The target is a DUF72 domain-containing protein from Rhodoferax sp. TS-BS-61-7.

Target sequence: MTVAQGTVLYRGTWLAPGRKFPDGSWFTPIFDKAVQYVGHTKYGLTPNQLESSIPFIFKTQVRREATFIVLEQSHIAAFERAYHPRAWQHEWLPEDIGKAIAMLPDSEGVVGFYRPVTEEYFFYDPSAEIDLVGKWEGMEALTELARVQPAEFE

Starting binder, a 92-residue minibinder: MEDRKKKLIEFIKKNDGKYFIGYAITKYLRYQVKKFKDNPELKKKLYEEFDKLIERMKKNNDMKKIKKDALETVKKFDKLIKKAEKEEKKKQ

The two are predicted to dock like this:
């Protein structure tokens, strides 16, 4: 799957004040889903980290035409069949499966994967593939979230 | 609508995070603004009350005052919404 240069992607998250680039690797073209990700404060954050974190919305653009593996159920099923039983003791996240697939032959030039069920892009190295266009931080993120229209109408 | 307001009030009372309270109110406001998309005057009034709350929260770290101001803002939202609903019924 090929994604055009300049495609707008958003990420909502909670980070320490003053962050200049988004954390993590998951981005969505759908603004309201990025808003939902601001509410995902429980992803790996301790209570102390939640007290020191503020909301962010990052607006990014794909730097150059990029190729993604479309993460389908057949990829997951094939991976589960090939994987040793001891690994089943860990909860498998979509990004873990995507990383394992990217280690397979014929993955050259792939920068990540796309999950169609959730309409999300995963980047192996976001700093190499996306440019920061803008951000809303703290109370400014809340003010913007109150007024911003869905991305599909921009 | 009454269930969403009740849940928001309980969240504000139990939560000690200034930004989490602000986020919860933001989500409630977005829901109401979408529900009343054909009433720009109501949207304007709701945004005005929200902006006042945000400015107060920027200046204050006293959680008792933050919770009081947040609960008062929710009450102001409710009054504005009920007034708008009454006015819409008169136009039937």
């Amino acid at each position: 799957m090929t994604v055009a240069q300049g495609t707008v992607l958003y990420r909502g998250t909670w980070l320490a004040p003053g962050r200049k680039f988004p954390d993590g690797s998951w981005f969505t073209p759908i603004f309201d889903k990025a808003v939902q990700y601001v509410g995902h404060t429980k992803y790996g954050l301790t209570p102390n980290q939640l007290e020191s974190s503020i909301p962010f919305i990052f607006k990014t653009q794909v730097r150059r035409e990029a190729t993604f593996i479309v993460l389908e159920q057949s990829h997951i099923a094939a991976f589960e069949r090939a994987y040793h039983p001891r690994a089943w003791q860990h909860e498998w996240l979509p990004e873990d499966i995507g990383k394992a697939i990217a280690m397979l032959p014929d993955s050259e030039g792939v920068v990540g994967f796309y999950r169609p069920v959730t309409e999300e892009y995963f980047f192996y190295d976001p700093s190499a593939e996306i440019d920061l266009v803008g951000k809303w931080e703290g109370m400014e993120a809340l003010t913007e979230l109150a007024r911003v229209q869905p991305a599909e109408f921009e | 609508m009454e269930d969403r307001k009740k849940k928001l009030i309980e969240f504000i009372k139990k939560n000690d995070g200034k930004y989490f309270i602000g986020y919860a109110i933001t989500k409630y406001l977005r829901y109401q603004v979408k529900k009343f998309k054909d009433n720009p005057e109501l949207k304007k009034k709701l945004y005005e009350e929200f902006d006042k709350l945000i400015e107060r929260m920027k200046k204050n770290n006293d959680m008792k005052k933050i919770k009081k101001d947040a609960l008062e803002t929710v009450k102001k939202f409710d009054k504005l919404i009920k007034k708008a609903e009454k006015e819409e019924k008169k136009k039937q």

All structures and outcomes here are computed predictions about the interface, not measurements.

## Variant 1: G17->N

Q: G17, in a binder loop, has no steady contact with the target. For predicted binding, is G17->N an upgrade or a downgrade?

A: An upgrade, and it becomes the running best. N17 hydrogen-bonds to the backbone of target E51. Its amide side chain probably anchors the loop in a way glycine cannot.

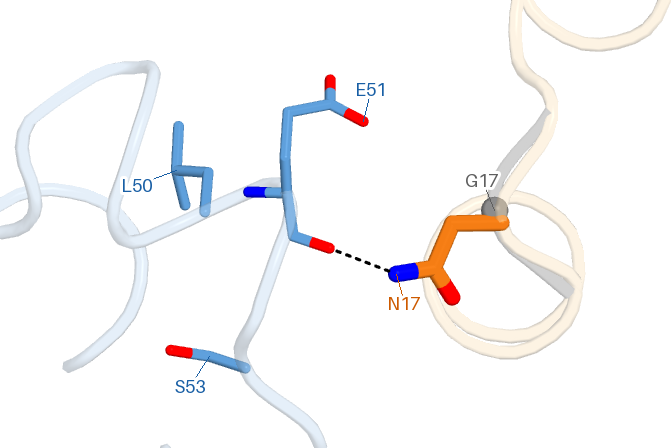
G17->N near target L50, E51 and S53, with the old binder laid onto the new pose; old side chains are gray, new ones orange and target residues blue. These views use one predicted model apiece and draw its polar contacts as dashes; a bond that most other predictions lack is treated as absent in the text.

## Variant 2: Y19->R and L29->F

Q: In binder helix 2, Y19 packs against target I54, P55, G138 and M139, while L29 grazes A146. How does predicted binding shift, if at all, with Y19->R and L29->F?

A: Sharply downward, with no reliable pose, so both are dropped. A charged arginine may suit the largely nonpolar patch around Y19 poorly, though L29->F could contribute.

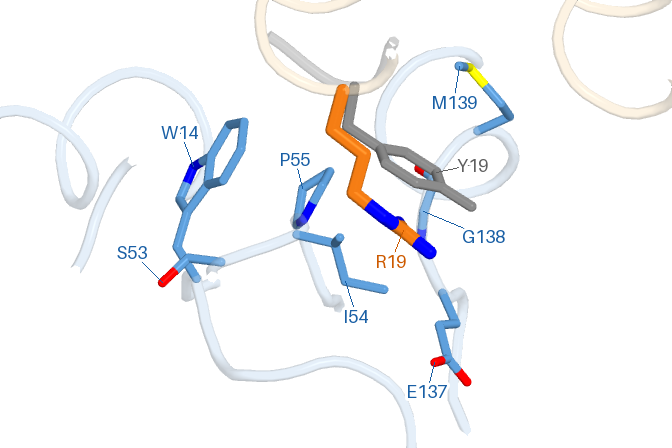
Y19->R laid onto the earlier pose, near target W14, I54, P55 and M139.

## Variant 3: K27->G and K58->F

Q: Binder K27, in helix 2, brushes target G39, and K58, in helix 3, rests on M139. In which direction do K27->G and K58->F move predicted affinity?

A: Downward, and neither is kept. F58 still meets M139, but G27 has no steady contact. Binder T26 and R30 gain some packing, while N17 loses its hydrogen bond, R30 a salt bridge to target E154, and Y47 its packing on A146. Glycine may loosen the helix.

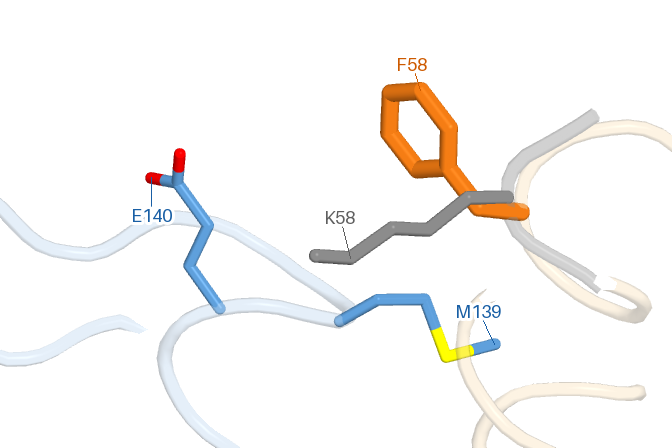
K58->F beside target M139 and E140.

## Variant 4: F50->L and M57->Q

Q: In binder helix 3, F50 lies against target A146 and M57 against M139. How should the variant with F50->L and M57->Q rank against the running best in predicted binding?

A: Far below it, with no trustworthy pose, and it is discarded. Losing a ring and turning a nonpolar side chain polar could each weaken packing against this target helix.

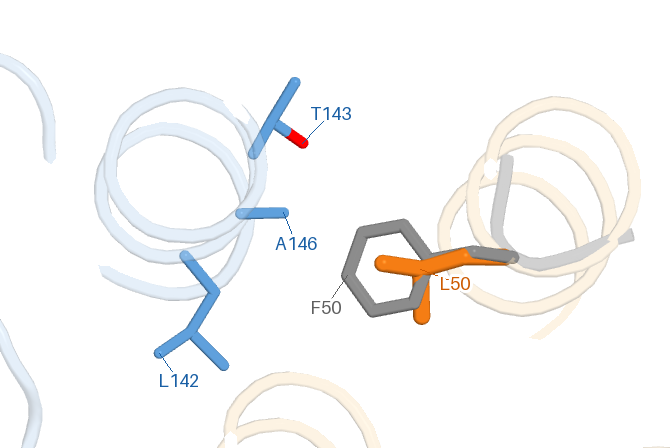
F50->L laid onto the earlier pose, near target L142, T143 and A146.

## Variant 5: G22->A and F50->Y

Q: Binder G22, in helix 2, only skims target L142, and F50 packs against A146. Is predicted binding impaired by G22->A and F50->Y?

A: Not at all; it is enhanced, and both changes join the running best. A22 meets target M139, while Y50 keeps A146 and hydrogen-bonds to the backbone of L142. Alanine's helix preference and tyrosine's hydroxyl may both help, but this variant cannot divide the credit.

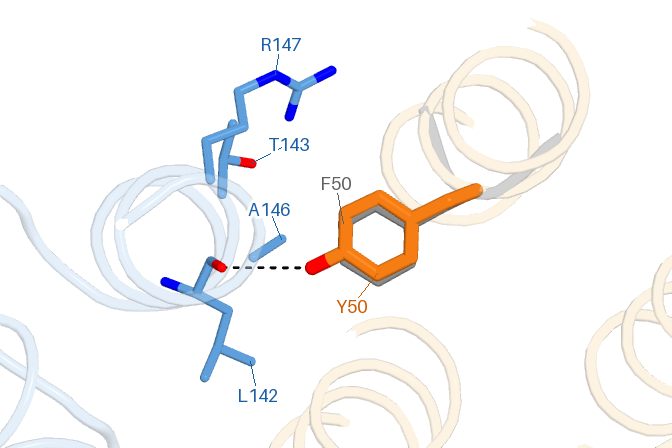
F50->Y beside target L142, T143, A146 and R147.

## Variant 6: N17->T

Q: Binder N17 hydrogen-bonds to the backbone of target E51. Is it true that N17->T would leave predicted binding unaffected?

A: No, it drops, so N17 stays. T17 makes only glancing contact with E51. Threonine is also polar, but probably too short to make the same bond.

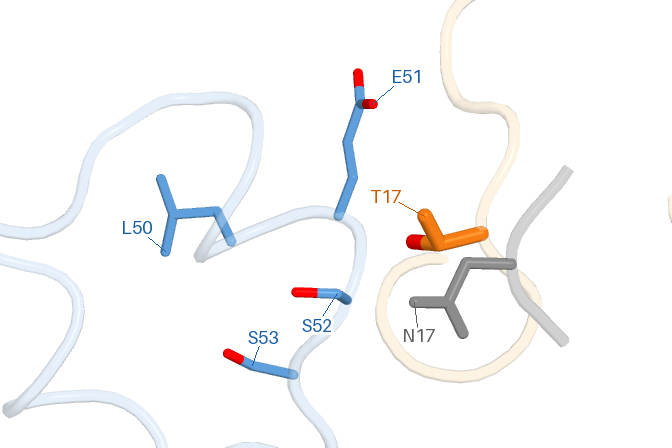
N17->T near target L50, E51, S52 and S53.

## Variant 7: A22->V and D51->K

Q: Binder A22 touches target M139, and D51, in helix 3, forms a salt bridge with R147. Do A22->V and D51->K make a predicted upgrade or downgrade?

A: A downgrade, and both are set aside. V22 reaches L142 as well as M139, but K51 has no steady partner and binder Y47 stops packing on R147. A positive charge near that arginine is a plausible cause, as is crowding by valine.

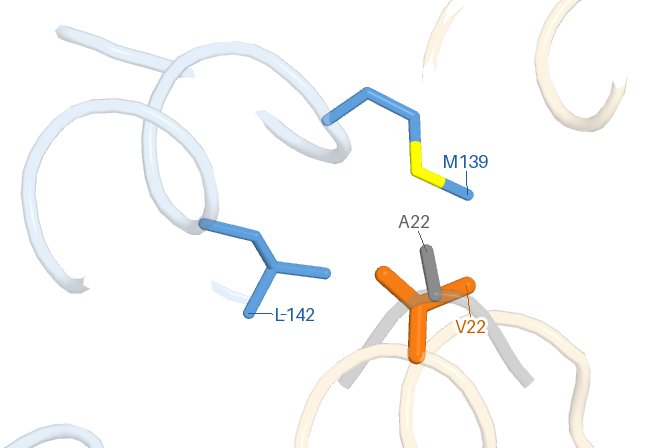
A22->V beside target M139 and L142.

## Variant 8: Y47->A and Y50->F

Q: In binder helix 3, Y47 packs against target A146 and R147 and hydrogen-bonds to the A146 backbone. Y50 touches A146 and bonds to the L142 backbone. What happens to predicted binding with Y47->A and Y50->F?

A: It shifts steeply downward, so both tyrosines remain. A47 loses contact, and F50 keeps only its packing. Binder R30 trades packing on A146 for P150, and K34 picks up target E152. These gains apparently cannot replace a ring and the hydroxyl bonds.

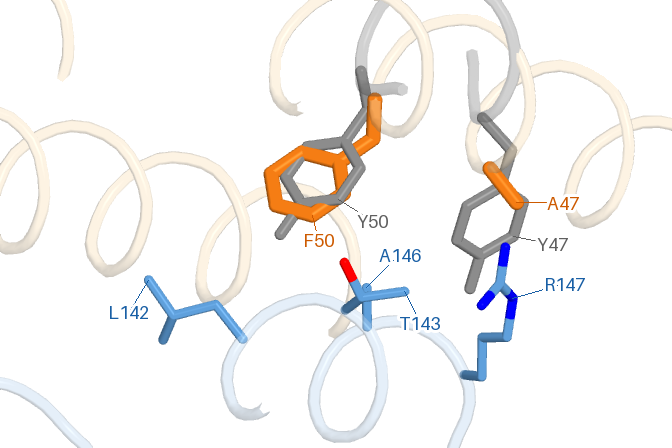
Y47->A and Y50->F near target L142, A146 and R147.

## Variant 9: F20->R and Y23->L

Q: In binder helix 2, F20 packs against target W14, L50 and E51. Y23 contacts W14, G39, L142 and L145 and hydrogen-bonds to the G39 backbone. Which way do F20->R and Y23->L move predicted affinity?

A: Upward, and both enter the running best. R20 keeps W14 and L50, and L23 keeps W14 and L142. Their neighbours gain packing: binder N17 on E51, Y19 on W14 and K27 on G39. Removing the bulky rings may let the helix settle more snugly.

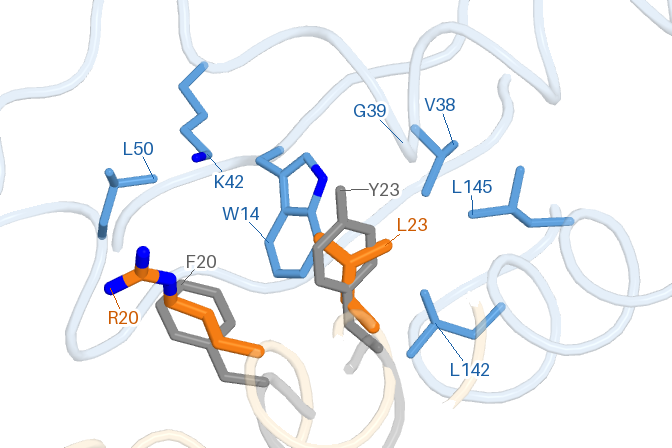
F20->R and Y23->L near target W14, G39, L50 and L142.

## Variant 10: L29->Y

Q: Binder L29 is only just in reach of target A146. Where does L29->Y rank against the running best in predicted binding?

A: About level, and L29 is retained. Y29 packs against A146 and binder K34 reaches P150, but binder Y47 loses its hold on A146 and R147. The gains and losses seem to cancel.

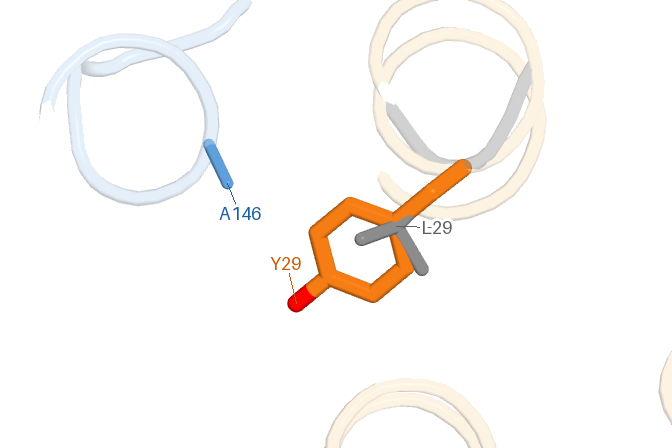
L29->Y beside target A146.

## Variant 11: Y50->I

Q: Binder Y50 rests on target A146 and hydrogen-bonds to the L142 backbone. Does Y50->I impair predicted binding?

A: Yes, severely, so Y50 stays. I50 makes no steady contact, and binder R30 and Y47 also stop packing on A146. Isoleucine lacks tyrosine's reach and hydroxyl, and the wider losses suggest that Y50 supports its neighbours.

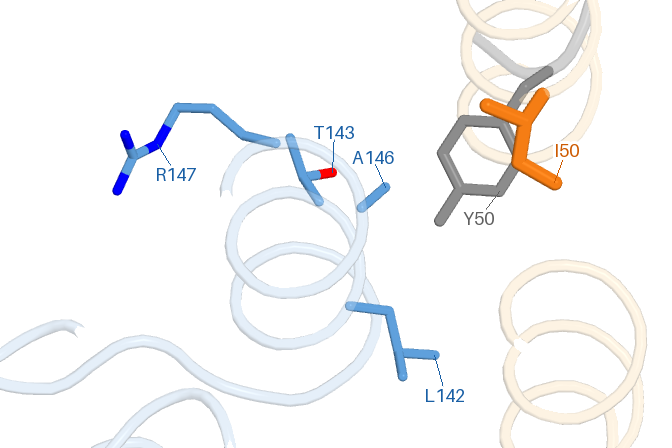
Y50->I near target L142, T143, A146 and R147.

## Variant 12: K27->P and R30->Y

Q: Binder K27 now packs against target G39 and bonds to its backbone. R30, also in helix 2, packs against L145 and A146 and hydrogen-bonds to the backbone of L145 and V148. Would K27->P and R30->Y leave predicted binding unaffected?

A: No, it falls sharply, no dependable pose emerges, and neither is kept. Proline tends to break helices, and tyrosine cannot copy arginine's spread of hydrogen-bond donors. Either might be enough.

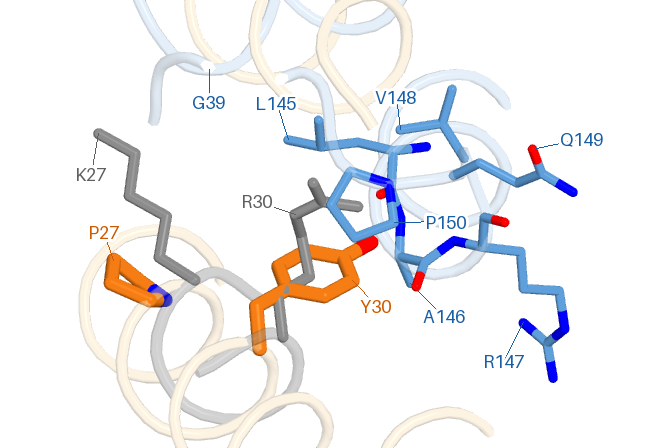
K27->P and R30->Y laid onto the earlier pose, near target G39, L145, A146 and V148.

## Variant 13: A22->I and L23->M

Q: Binder A22 sits against target M139, and L23 against W14 and L142. Are A22->I and L23->M an upgrade or a downgrade for predicted binding?

A: A downgrade, and both are dropped. I22 adds L142, and M23 keeps leucine's partners, so the contacts do not explain the decline. As with valine, a branched side chain at 22 may fit the helix poorly, though neither is tested alone.

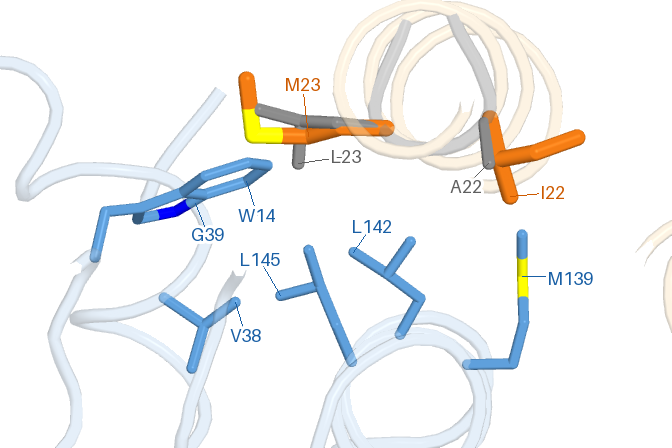
A22->I and L23->M near target W14, M139 and L142.

## Variant 14: Y19->L

Q: Binder Y19 spans target W14, I54, P55, G138 and M139. Does predicted binding shift with Y19->L?

A: It shifts downward, so Y19 remains. L19 loses W14 and P55. Although binder K34 gains P150, N17 loses the backbone hydrogen bonds it makes in the running best to target L50, E51 and S53. The broad ring probably both covers this patch and positions the nearby loop.

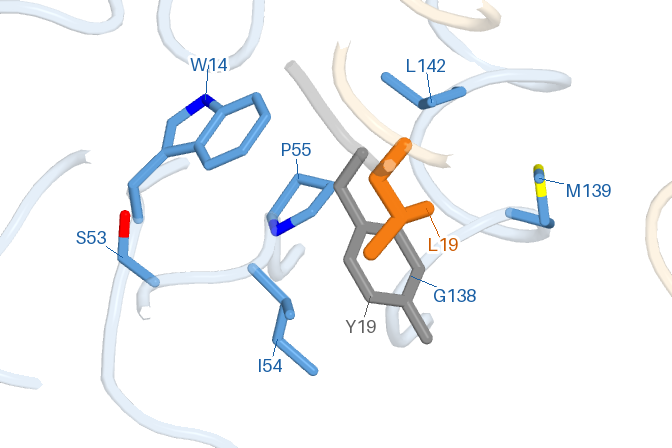
Y19->L near target W14, I54, P55, G138 and M139.

## Variant 15: L23->Y

Q: Binder L23 packs against target W14 and L142. Predict the direction in which L23->Y, a return to the starting residue, shifts affinity.

A: Downward; affinity likely drops, and L23 stays. Y23 regains G39, L145 and its backbone hydrogen bond, but binder K27 stops packing on G39, perhaps crowded out. This isolates leucine as the better predicted choice alongside R20, even though tyrosine touches more of the target.

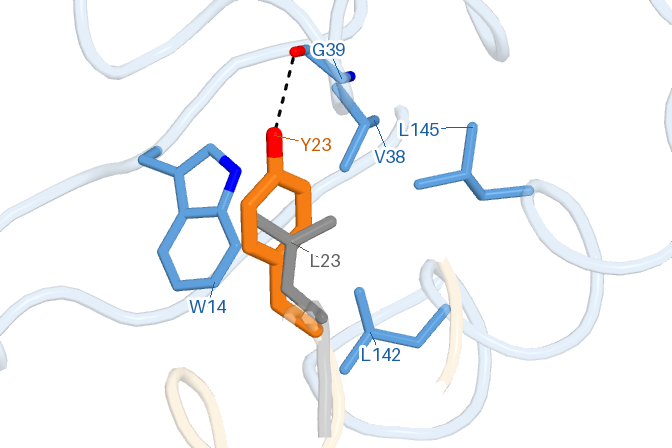
L23->Y near target W14, G39, L142 and L145.

## Variant 16: N17->K and R30->W

Q: Binder N17 bonds to the backbone of target L50, E51 and S53. R30 bonds to that of L145 and V148 and packs against L145 and A146. How do N17->K and R30->W rank against the running best in predicted binding?

A: Far below it, and both are discarded. The binder adopts a different pose, with K17 forming a salt bridge to target E152 and W30 lying against target L50. Removing anchors at both ends of helix 2 probably costs the original placement.

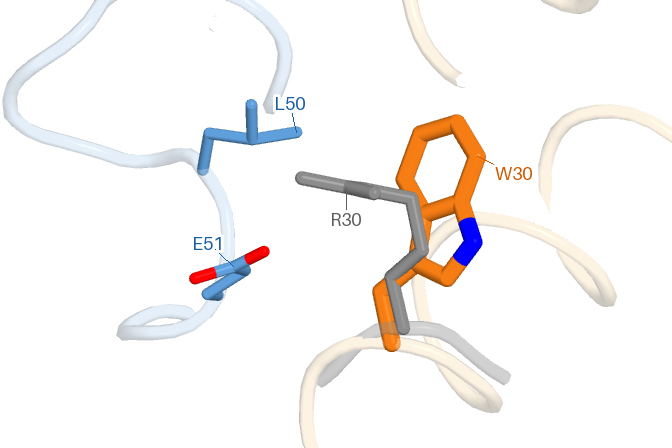
R30->W near target L50 and E51, with the old binder laid onto the new pose.

## Variant 17: Y19->V

Q: Binder Y19 covers target W14, I54, P55, G138 and M139. Is predicted binding impaired by Y19->V?

A: Yes, greatly, with no convincing pose, so Y19 is kept. Valine is smaller than leucine and fares worse, suggesting that this patch needs size as well as nonpolar character.

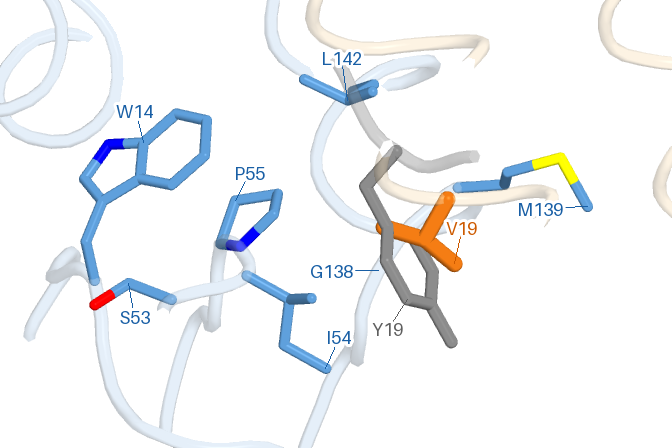
Y19->V laid onto the earlier pose, near target W14, I54, P55 and M139.

## Variant 18: K27->S and Y50->F

Q: Binder K27 touches target G39 and bonds to its backbone, while Y50 touches A146 and bonds to the L142 backbone. Is predicted binding unaffected by K27->S and Y50->F?

A: No, it drops steeply, and neither is kept. S27 loses contact, and F50 retains only A146. Binder N17 also loses its E51 packing and S53 bond, and R20 leaves W14. Serine's short reach and the missing tyrosine hydroxyl probably loosen the interface, in unknown shares.

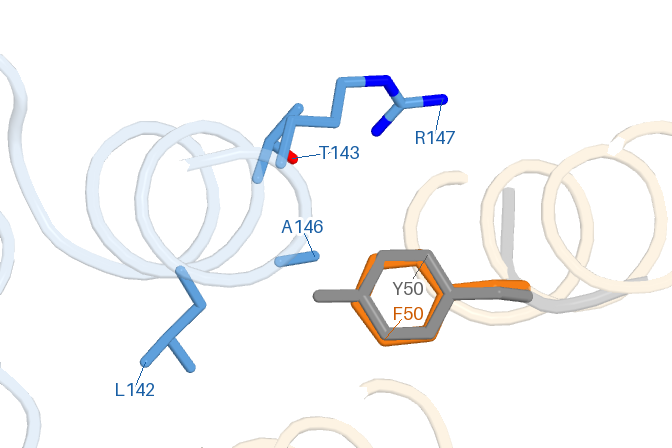
Y50->F beside target L142, T143, A146 and R147.

## What this target wants

The overall best is variant 9, carrying G17->N, F20->R, G22->A, Y23->L and F50->Y. Its predicted binding is far better than the start's, and its interface is modelled with confidence.

Final binder: MEDRKKKLIEFIKKNDNKYRIALAITKYLRYQVKKFKDNPELKKKLYEEYDKLIERMKKNNDMKKIKKDALETVKKFDKLIKKAEKEEKKKQ

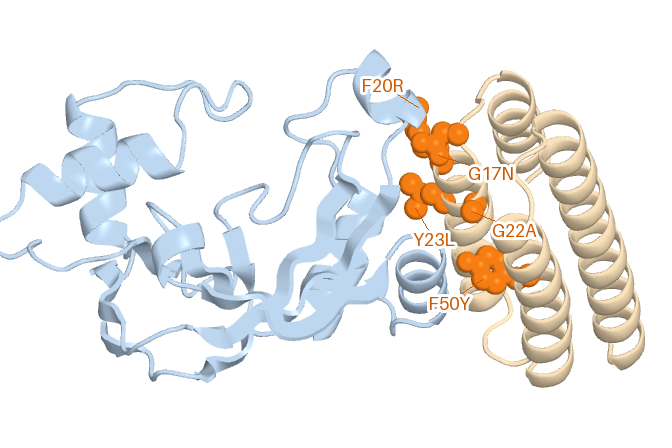
The final complex, with the target pale blue, the binder pale orange and side chains that differ from the start as orange spheres.

The predictions favor nonpolar packing held in place by hydrogen bonds to the target's backbone. Single changes give the clearest evidence. Binder position 17 favors asparagine for the backbone around target E51, and 19 a broad tyrosine ring across W14, I54, P55 and M139. Position 23 favors leucine between W14 and L142, and 50 a tyrosine that rests on A146 and bonds to L142.

Paired changes give less certain support for the binder's small A22 at target M139, R20 along W14 and L50, and the long donors K27 at G39 and R30 at L145 and V148. The same goes for Y47 at A146, acidic D51 opposite R147, and M57 against M139. Binder K18, T26, I54 and K58 complete the packing, while position 29 tolerates tyrosine without benefit.

The predictions argue against shrinking binder Y19 or Y50 and against restoring tyrosine at 23. More tentatively, they disfavor branched side chains at 22, glycine, proline or serine at 27, aromatics at 30 and a positive charge at 51. An added contact is not in itself a predicted gain, particularly when a neighbouring residue loses its hold.